# Mutating a nanobody against a hemerythrin family protein

The target, a hemerythrin family protein from Ignavibacteriota: MTLMSFGKEQKIGIKEIDDQHKAIVDSVNHLYEIKDHEKKEILDSFNVLLSQLKNHFISEEIFMKEHKVLQFISHKLEHDRALSKYSDYYRKFKINKTPFDADILVSLKNWMENHLIKKDFQLQSYMTKN

The starting nanobody, numbered sequentially along its chain: DVQLVESGGGLVQPGGSLRLSCAASESISGIKLMAWYRQGPGEQRELVAVIFSTGSTGYADSVKGRFTISRDNAKNMVYLLMSNLRPEDTAVYYCNRGRNSPWGQGTQVTVSS

In silico complex, binder last:
Amino acid sequence: MTLMSFGKEQKIGIKEIDDQHKAIVDSVNHLYEIKDHEKKEILDSFNVLLSQLKNHFISEEIFMKEHKVLQFISHKLEHDRALSKYSDYYRKFKINKTPFDADILVSLKNWMENHLIKKDFQLQSYMTKN
Amino acid sequence: DVQLVESGGGLVQPGGSLRLSCAASESISGIKLMAWYRQGPGEQRELVAVIFSTGSTGYADSVKGRFTISRDNAKNMVYLLMSNLRPEDTAVYYCNRGRNSPWGQGTQVTVSS
């Protein structure tokens, strides 16, 4: 059983961004599969997931800035808050202040699904240059 | 039960490139995740790159943009193309399908300043 799905409904039509989204889905599902494995394995995989998120958000922000998307600042704030939340969790887990709880992955799944809906509505109108 | 043999390491100058190879004794097409790890002198082994059977990839921050992982299921091979190499990339590199699998001998990469 997989936690997140990725199919045609999750694509916005920008290949680089869609590929990055799929890679994040694969990493989230992998982390869910290894949730009861040793700490080092989970830490390494979570670190890769954070790197994927950072890269994905940068790619979106570049696209939005280049196309002068009106909602750029609010999207960047959402990205910054999400990265802060999951980076902070990673840090606490790394230093043994919290055990790994797979609910963090459910939180990320829900955040991404809601963010995708907003992104789909807003970015598609800009892909055609007005 | 899958045996993995790493190769392609060597001595290279900073800024140089190398391609590491990982040969599998059995089909890897059914293996969901293949990965490259590295271990520098006196350090713990760290995850460098992953590739999923879907083709999706992930990288550690320290190598992103410089390293590329790929897999060839028909040849039972996994590759790590390393470019713009730095002295801190000096390590023994290992491929593996996950922590529960035995580690191979690895292949030494040395980036000489």

Every structure and outcome here is a computational prediction, and none is a laboratory measurement.

Step 1. The first mutations are L33->E/G58->T/Y59->V. In the starting design, our first parent, CDR1 residue L33 packs against target H30. In CDR2, G58 grazes target V48 and Q52, and the backbone of Y59 hydrogen-bonds to target S51. The complex is predicted to form far less readily, so the parent stays. The variant has no reliable pose from which to read contacts. Charging a nonpolar contact or crowding the glycine's place could be responsible, but the three changes cannot be separated.

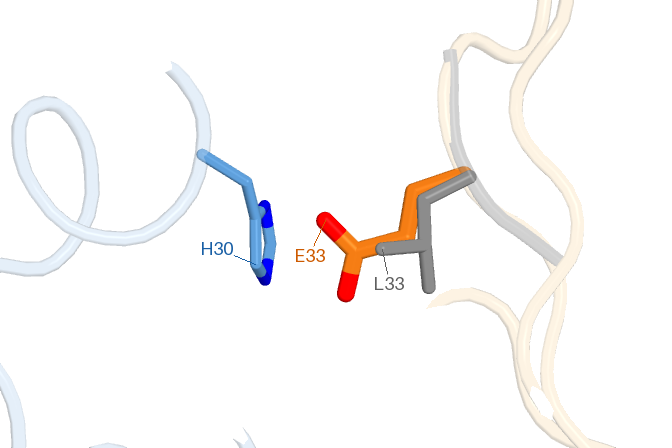
L33->E by target H30, overlaid on the parent's pose, with the old side chain gray, the new one orange and target residues blue. The close-ups each come from a single predicted structure, whose polar contacts are dashed; the text counts only contacts that most of the models share.

Step 2. F52->Y/T54->S/S56->R alters CDR2 around target D26. F52 packs on target D26 and H30, while T54 and S56 both touch and hydrogen-bond to D26, and S56 also rests on target A23. The modelled interface is far worse than the parent's, with no settled placement, and the variant is dropped. Arginine might seem a natural partner for aspartate, but it may be too long for the space serine fills.

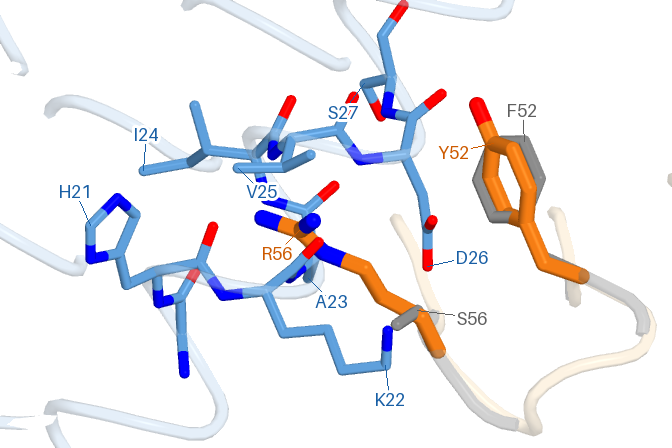
S56->R and F52->Y on the parent's pose, near target K22, A23, D26 and S27.

Step 3. Next comes L33->M/Y59->I/R99->F. L33 lies against target H30, Y59 bonds to target S51 through its backbone, and R99 in CDR3 packs on target E41. This variant is expected to behave as a severely compromised binder and is set aside. No dependable pose emerges. Phenylalanine would remove a positive charge from beside a glutamate, a plausible cost, though either of the other mutations may matter too.

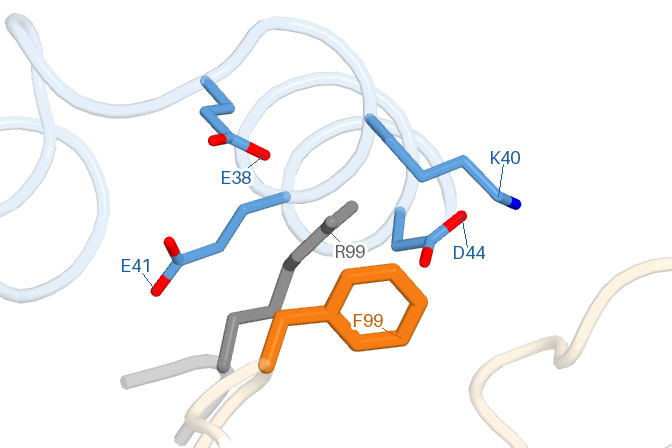
R99->F on the parent's pose, near target E38, K40, E41 and D44.

Step 4. T57->F changes a single CDR2 residue, whose backbone hydrogen-bonds to target Q52. With it, the binder is predicted to rank far above the parent, and it becomes the new parent. F57 keeps the backbone bond, and its ring makes no evident contact with the target. Elsewhere, framework residues L47 and D61 gain backbone hydrogen bonds to target D44 and N47, respectively. D61 loses its bond to target S51, and T54 stops packing on target D26 but still bonds to it. The ring may help indirectly by adjusting how the nanobody sits, but the contacts do not fully explain the gain.

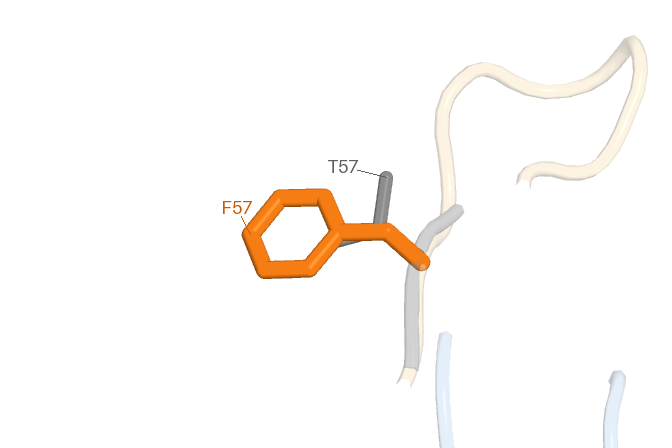
T57->F, with no target residue near enough to be drawn.

Step 5. F52->L/F57->Q/G58->Y replaces the ring lying on target D26 and H30, the residue whose backbone bonds to target Q52, and the glycine skimming target V48 and Q52. The complex is expected to form far less readily, and the parent is retained. The binder's position becomes uncertain. Leucine offers less flat surface, glutamine removes the ring that just helped, and tyrosine may not fit in place of glycine, so there are several suspects.

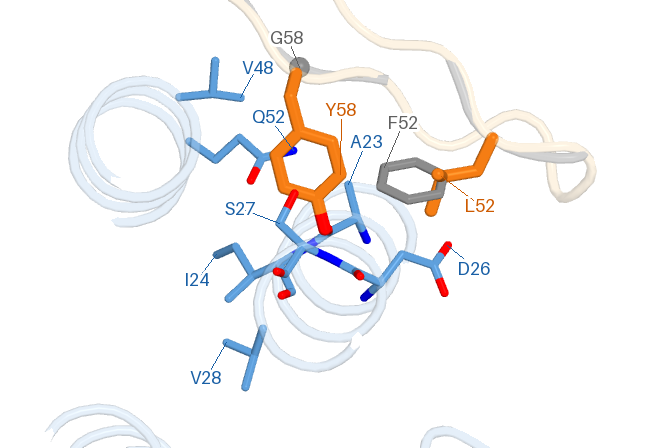
G58->Y and F52->L on the parent's pose, near target D26, S27, V48 and Q52.

Step 6. F52->R changes only the ring that packs on target D26 and H30. The predicted interface is much poorer than the parent's, so F52 stays. No convincing pose is found, and this time one mutation accounts for it. The position probably needs a broad, rigid packing surface more than a charge to complement target D26.

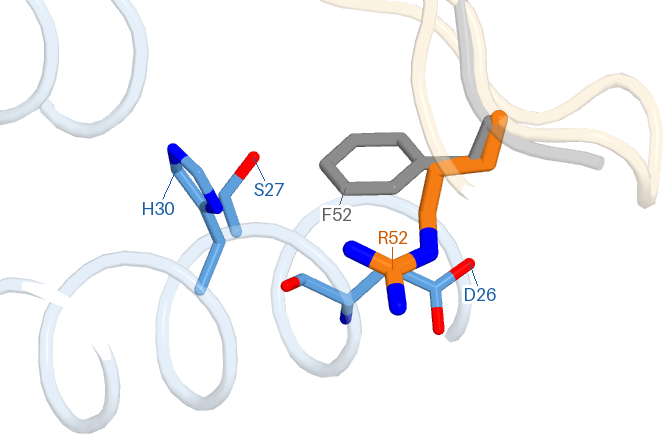
F52->R on the parent's pose, beside target D26, S27 and H30.

Step 7. S56->Y replaces the serine that sits against target A23 and D26 and hydrogen-bonds to the latter. The variant is modelled as a much weaker binder, without a well-defined pose, and is discarded. Tyrosine still has a hydroxyl, but carries it at the far end of a ring. It likely cannot reproduce serine's short reach or fit so close to the target helix.

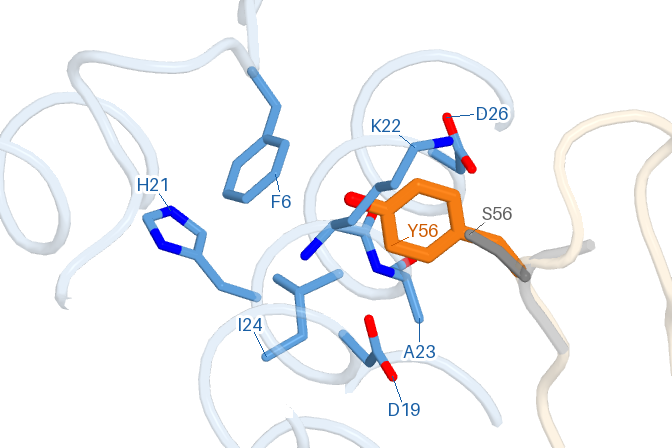
S56->Y on the parent's pose, near target K22, A23 and D26.

Step 8. In T54->H/S56->G/Y59->H, the first two old residues hydrogen-bond to target D26, S56 also touches target A23, and the backbone of Y59 bonds to target S51. The binder likely ranks far below the parent, which is kept. It cannot be placed with confidence. Removing both hydroxyls facing target D26 is a reasonable explanation, although Y59->H may contribute.

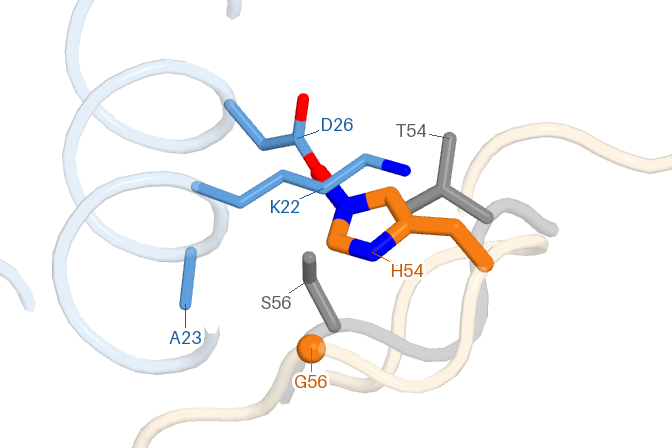
T54->H and S56->G near target K22, A23 and D26.

Step 9. I31->F/K32->S/T54->S spans two loops. In CDR1, I31 has no steady target contact and K32 forms a salt bridge with target E33. In CDR2, T54 bonds to target D26. The complex is computed to form far less readily, with no trustworthy pose, and the parent remains. Serine at 32 cannot supply the salt bridge, whereas serine at 54 still has a hydroxyl. That points toward CDR1, where the new ring at 31 could also disturb the loop.

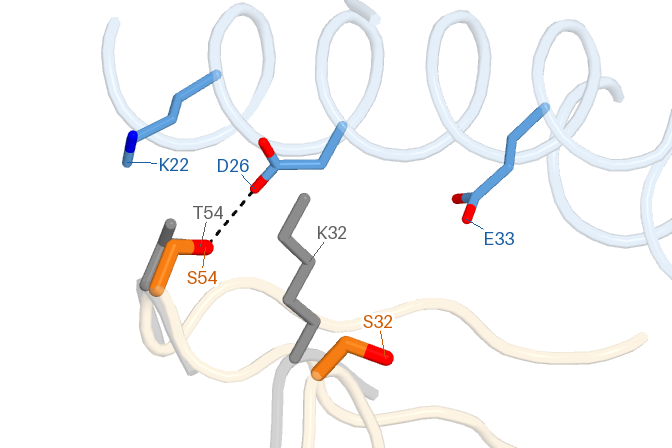
K32->S and T54->S with target K22, D26 and E33.

Step 10. V50->S/T54->R/S56->R changes a CDR2 valine that just brushes target V48, along with both hydrogen-bond partners of target D26. The interface is predicted to be far worse than the parent's, and these mutations are left behind. The binder finds no clear seat on the target. Two arginines probably crowd the site and may repel nearby target K22, while the effect of V50->S is unknown.

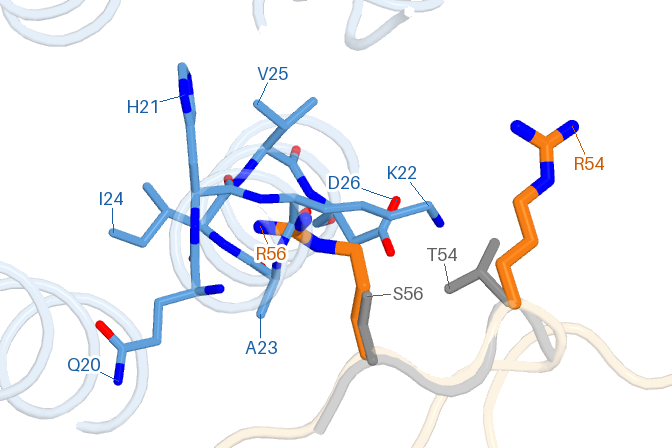
S56->R and T54->R on the parent's pose, near target K22, A23 and D26.

Step 11. Now consider F52->W/T54->S/G98->S. F52 packs on target D26 and H30, T54 bonds to target D26, and G98 in CDR3 makes no lasting contact. The variant is predicted to behave as an improved binder, and all three mutations pass into the new parent. W52 packs on target D26 and S27, no longer on H30. S54 preserves the hydrogen bond, and S98 stays out of steady contact. The larger ring may cover the helix better, though no mutation can be credited individually. Since T54->S is tolerated here, the other mutations look more responsible for steps 2 and 9.

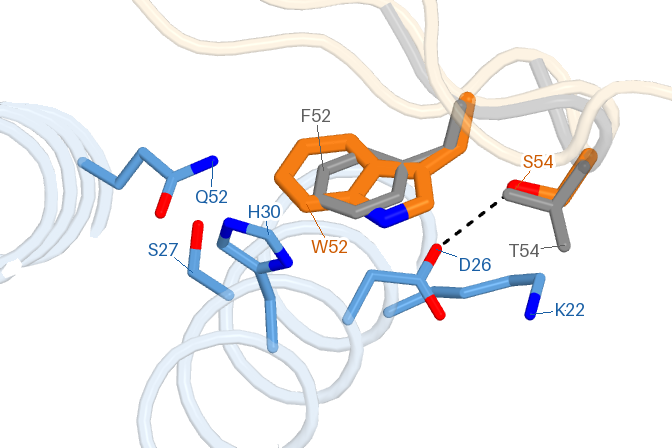
F52->W and T54->S near target D26, S27 and H30.

Step 12. S56->A removes just the hydroxyl from the serine that touches target A23 and bonds to target D26. The binder is expected to rank well below the parent, a large drop, so S56 is kept. No credible pose remains. Alanine is too small for crowding to be the cause, which suggests that the hydrogen bond itself matters. Together with step 7, this argues for a side chain that is both short and polar.

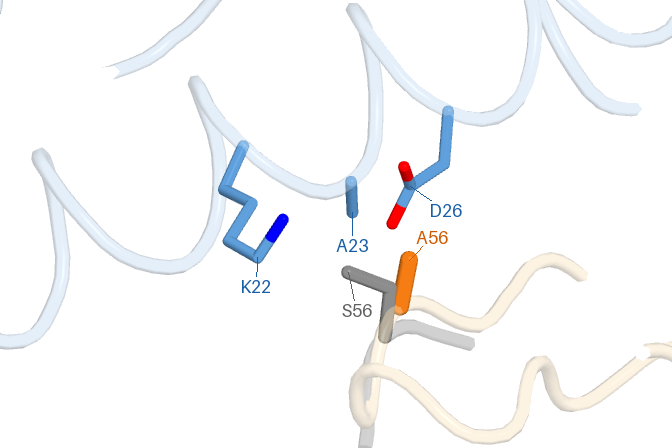
S56->A on the parent's pose, beside target K22, A23 and D26.

Step 13. V50->L/N100->R/S101->A changes the valine in light contact with target V48 and two CDR3 residues with no steady target contact. The complex is predicted to form more readily, and this variant becomes the parent. L50 still only grazes target V48, and A101 makes no stable contact, but R100 now packs on and hydrogen-bonds to H37 in a target loop. Arginine's long reach is the likeliest source of the gain, although it is not tested alone.

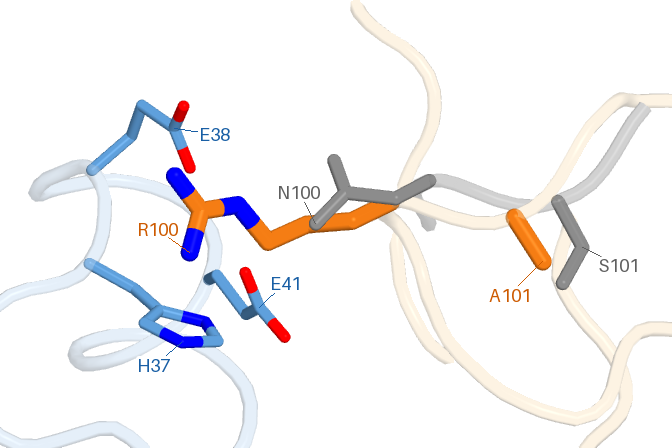
N100->R and S101->A near target H37, E38 and E41.

Step 14. S54->I/S56->R/R100->Y replaces both serines bonded to target D26 and the arginine that engages target H37. The computed interface is far worse than the parent's, and the parent stands. The pose is too uncertain to interpret. Losing the short hydroxyls at target D26 could be enough to explain this, so we learn little about tyrosine at 100.

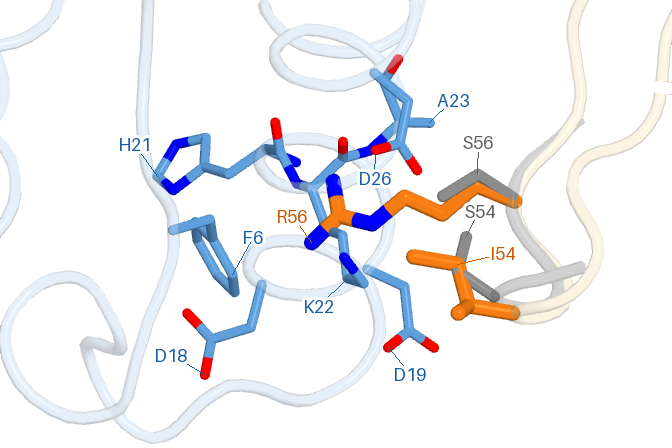
S56->R and S54->I on the parent's pose, near target K22, A23 and D26.

Step 15. In W52->Q/S56->V/Y59->R, the old tryptophan packs on target D26 and S27, the serine touches target A23 and bonds to D26, and the tyrosine by now only brushes target V48 and S51. The variant is expected to be a greatly weakened binder and is not carried forward. It has no dependable pose. Losing both the ring at 52 and the hydroxyl at 56 probably explains this, in line with the single mutations at those positions.

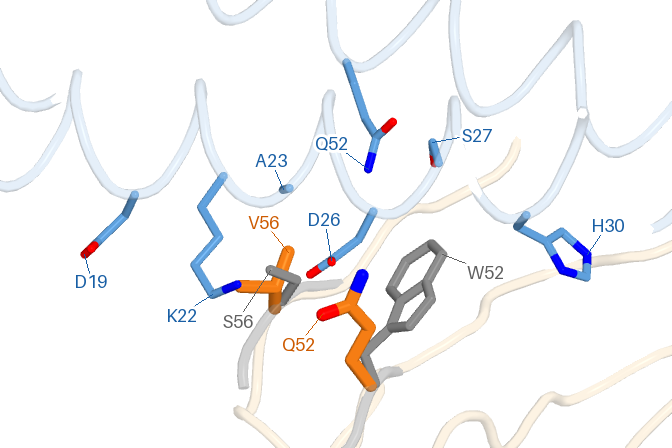
W52->Q and S56->V on the parent's pose, near target A23, D26, S27 and H30.

The best design overall comes from step 13 and carries V50->L/F52->W/T54->S/T57->F/G98->S/N100->R/S101->A. It is predicted to bind far better than the starting nanobody, with a confidently modelled interface.

Its sequence: DVQLVESGGGLVQPGGSLRLSCAASESISGIKLMAWYRQGPGEQRELVALIWSSGSFGYADSVKGRFTISRDNAKNMVYLLMSNLRPEDTAVYYCNRSRRAPWGQGTQVTVSS

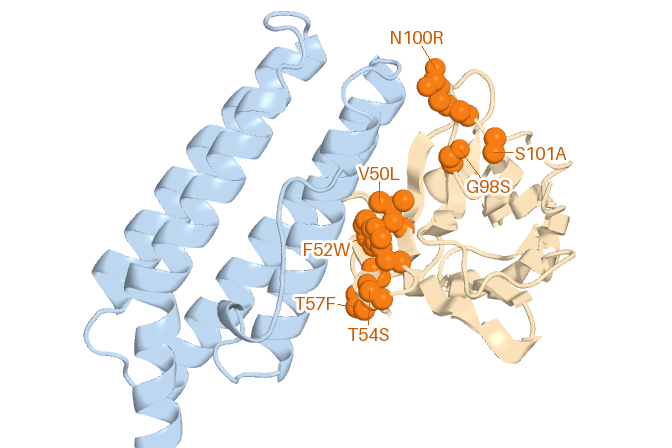
The final complex, with the target pale blue, the binder pale orange and the side chains that differ from the start as orange spheres.

The predictions favor a binder that grips target D26 with CDR2. The clearest preference is for serine at 56, bonded to target D26 and resting on target A23. Beside it they favor a short hydroxyl side chain at 54, serine or threonine, and an aromatic ring at 52, phenylalanine or the final design's tryptophan. Phenylalanine at 57 gives a large predicted gain, although it meets target Q52 only through its backbone.

Around this core, the favored design pairs binder K32 with target E33, L33 with target H30, R99 with target E41 and R100 with target H37. In the framework, L47 contacts target D44 and V48, and D61 bonds to target N47. The evidence for these positions is weaker, as none is mutated alone.

The predictions argue against adding bulk or removing the hydroxyl at 56, and against introducing arginine at 52, 54 or 56 merely because target D26 is acidic. Close fit and short hydrogen bonds appear to matter more there than opposite charge.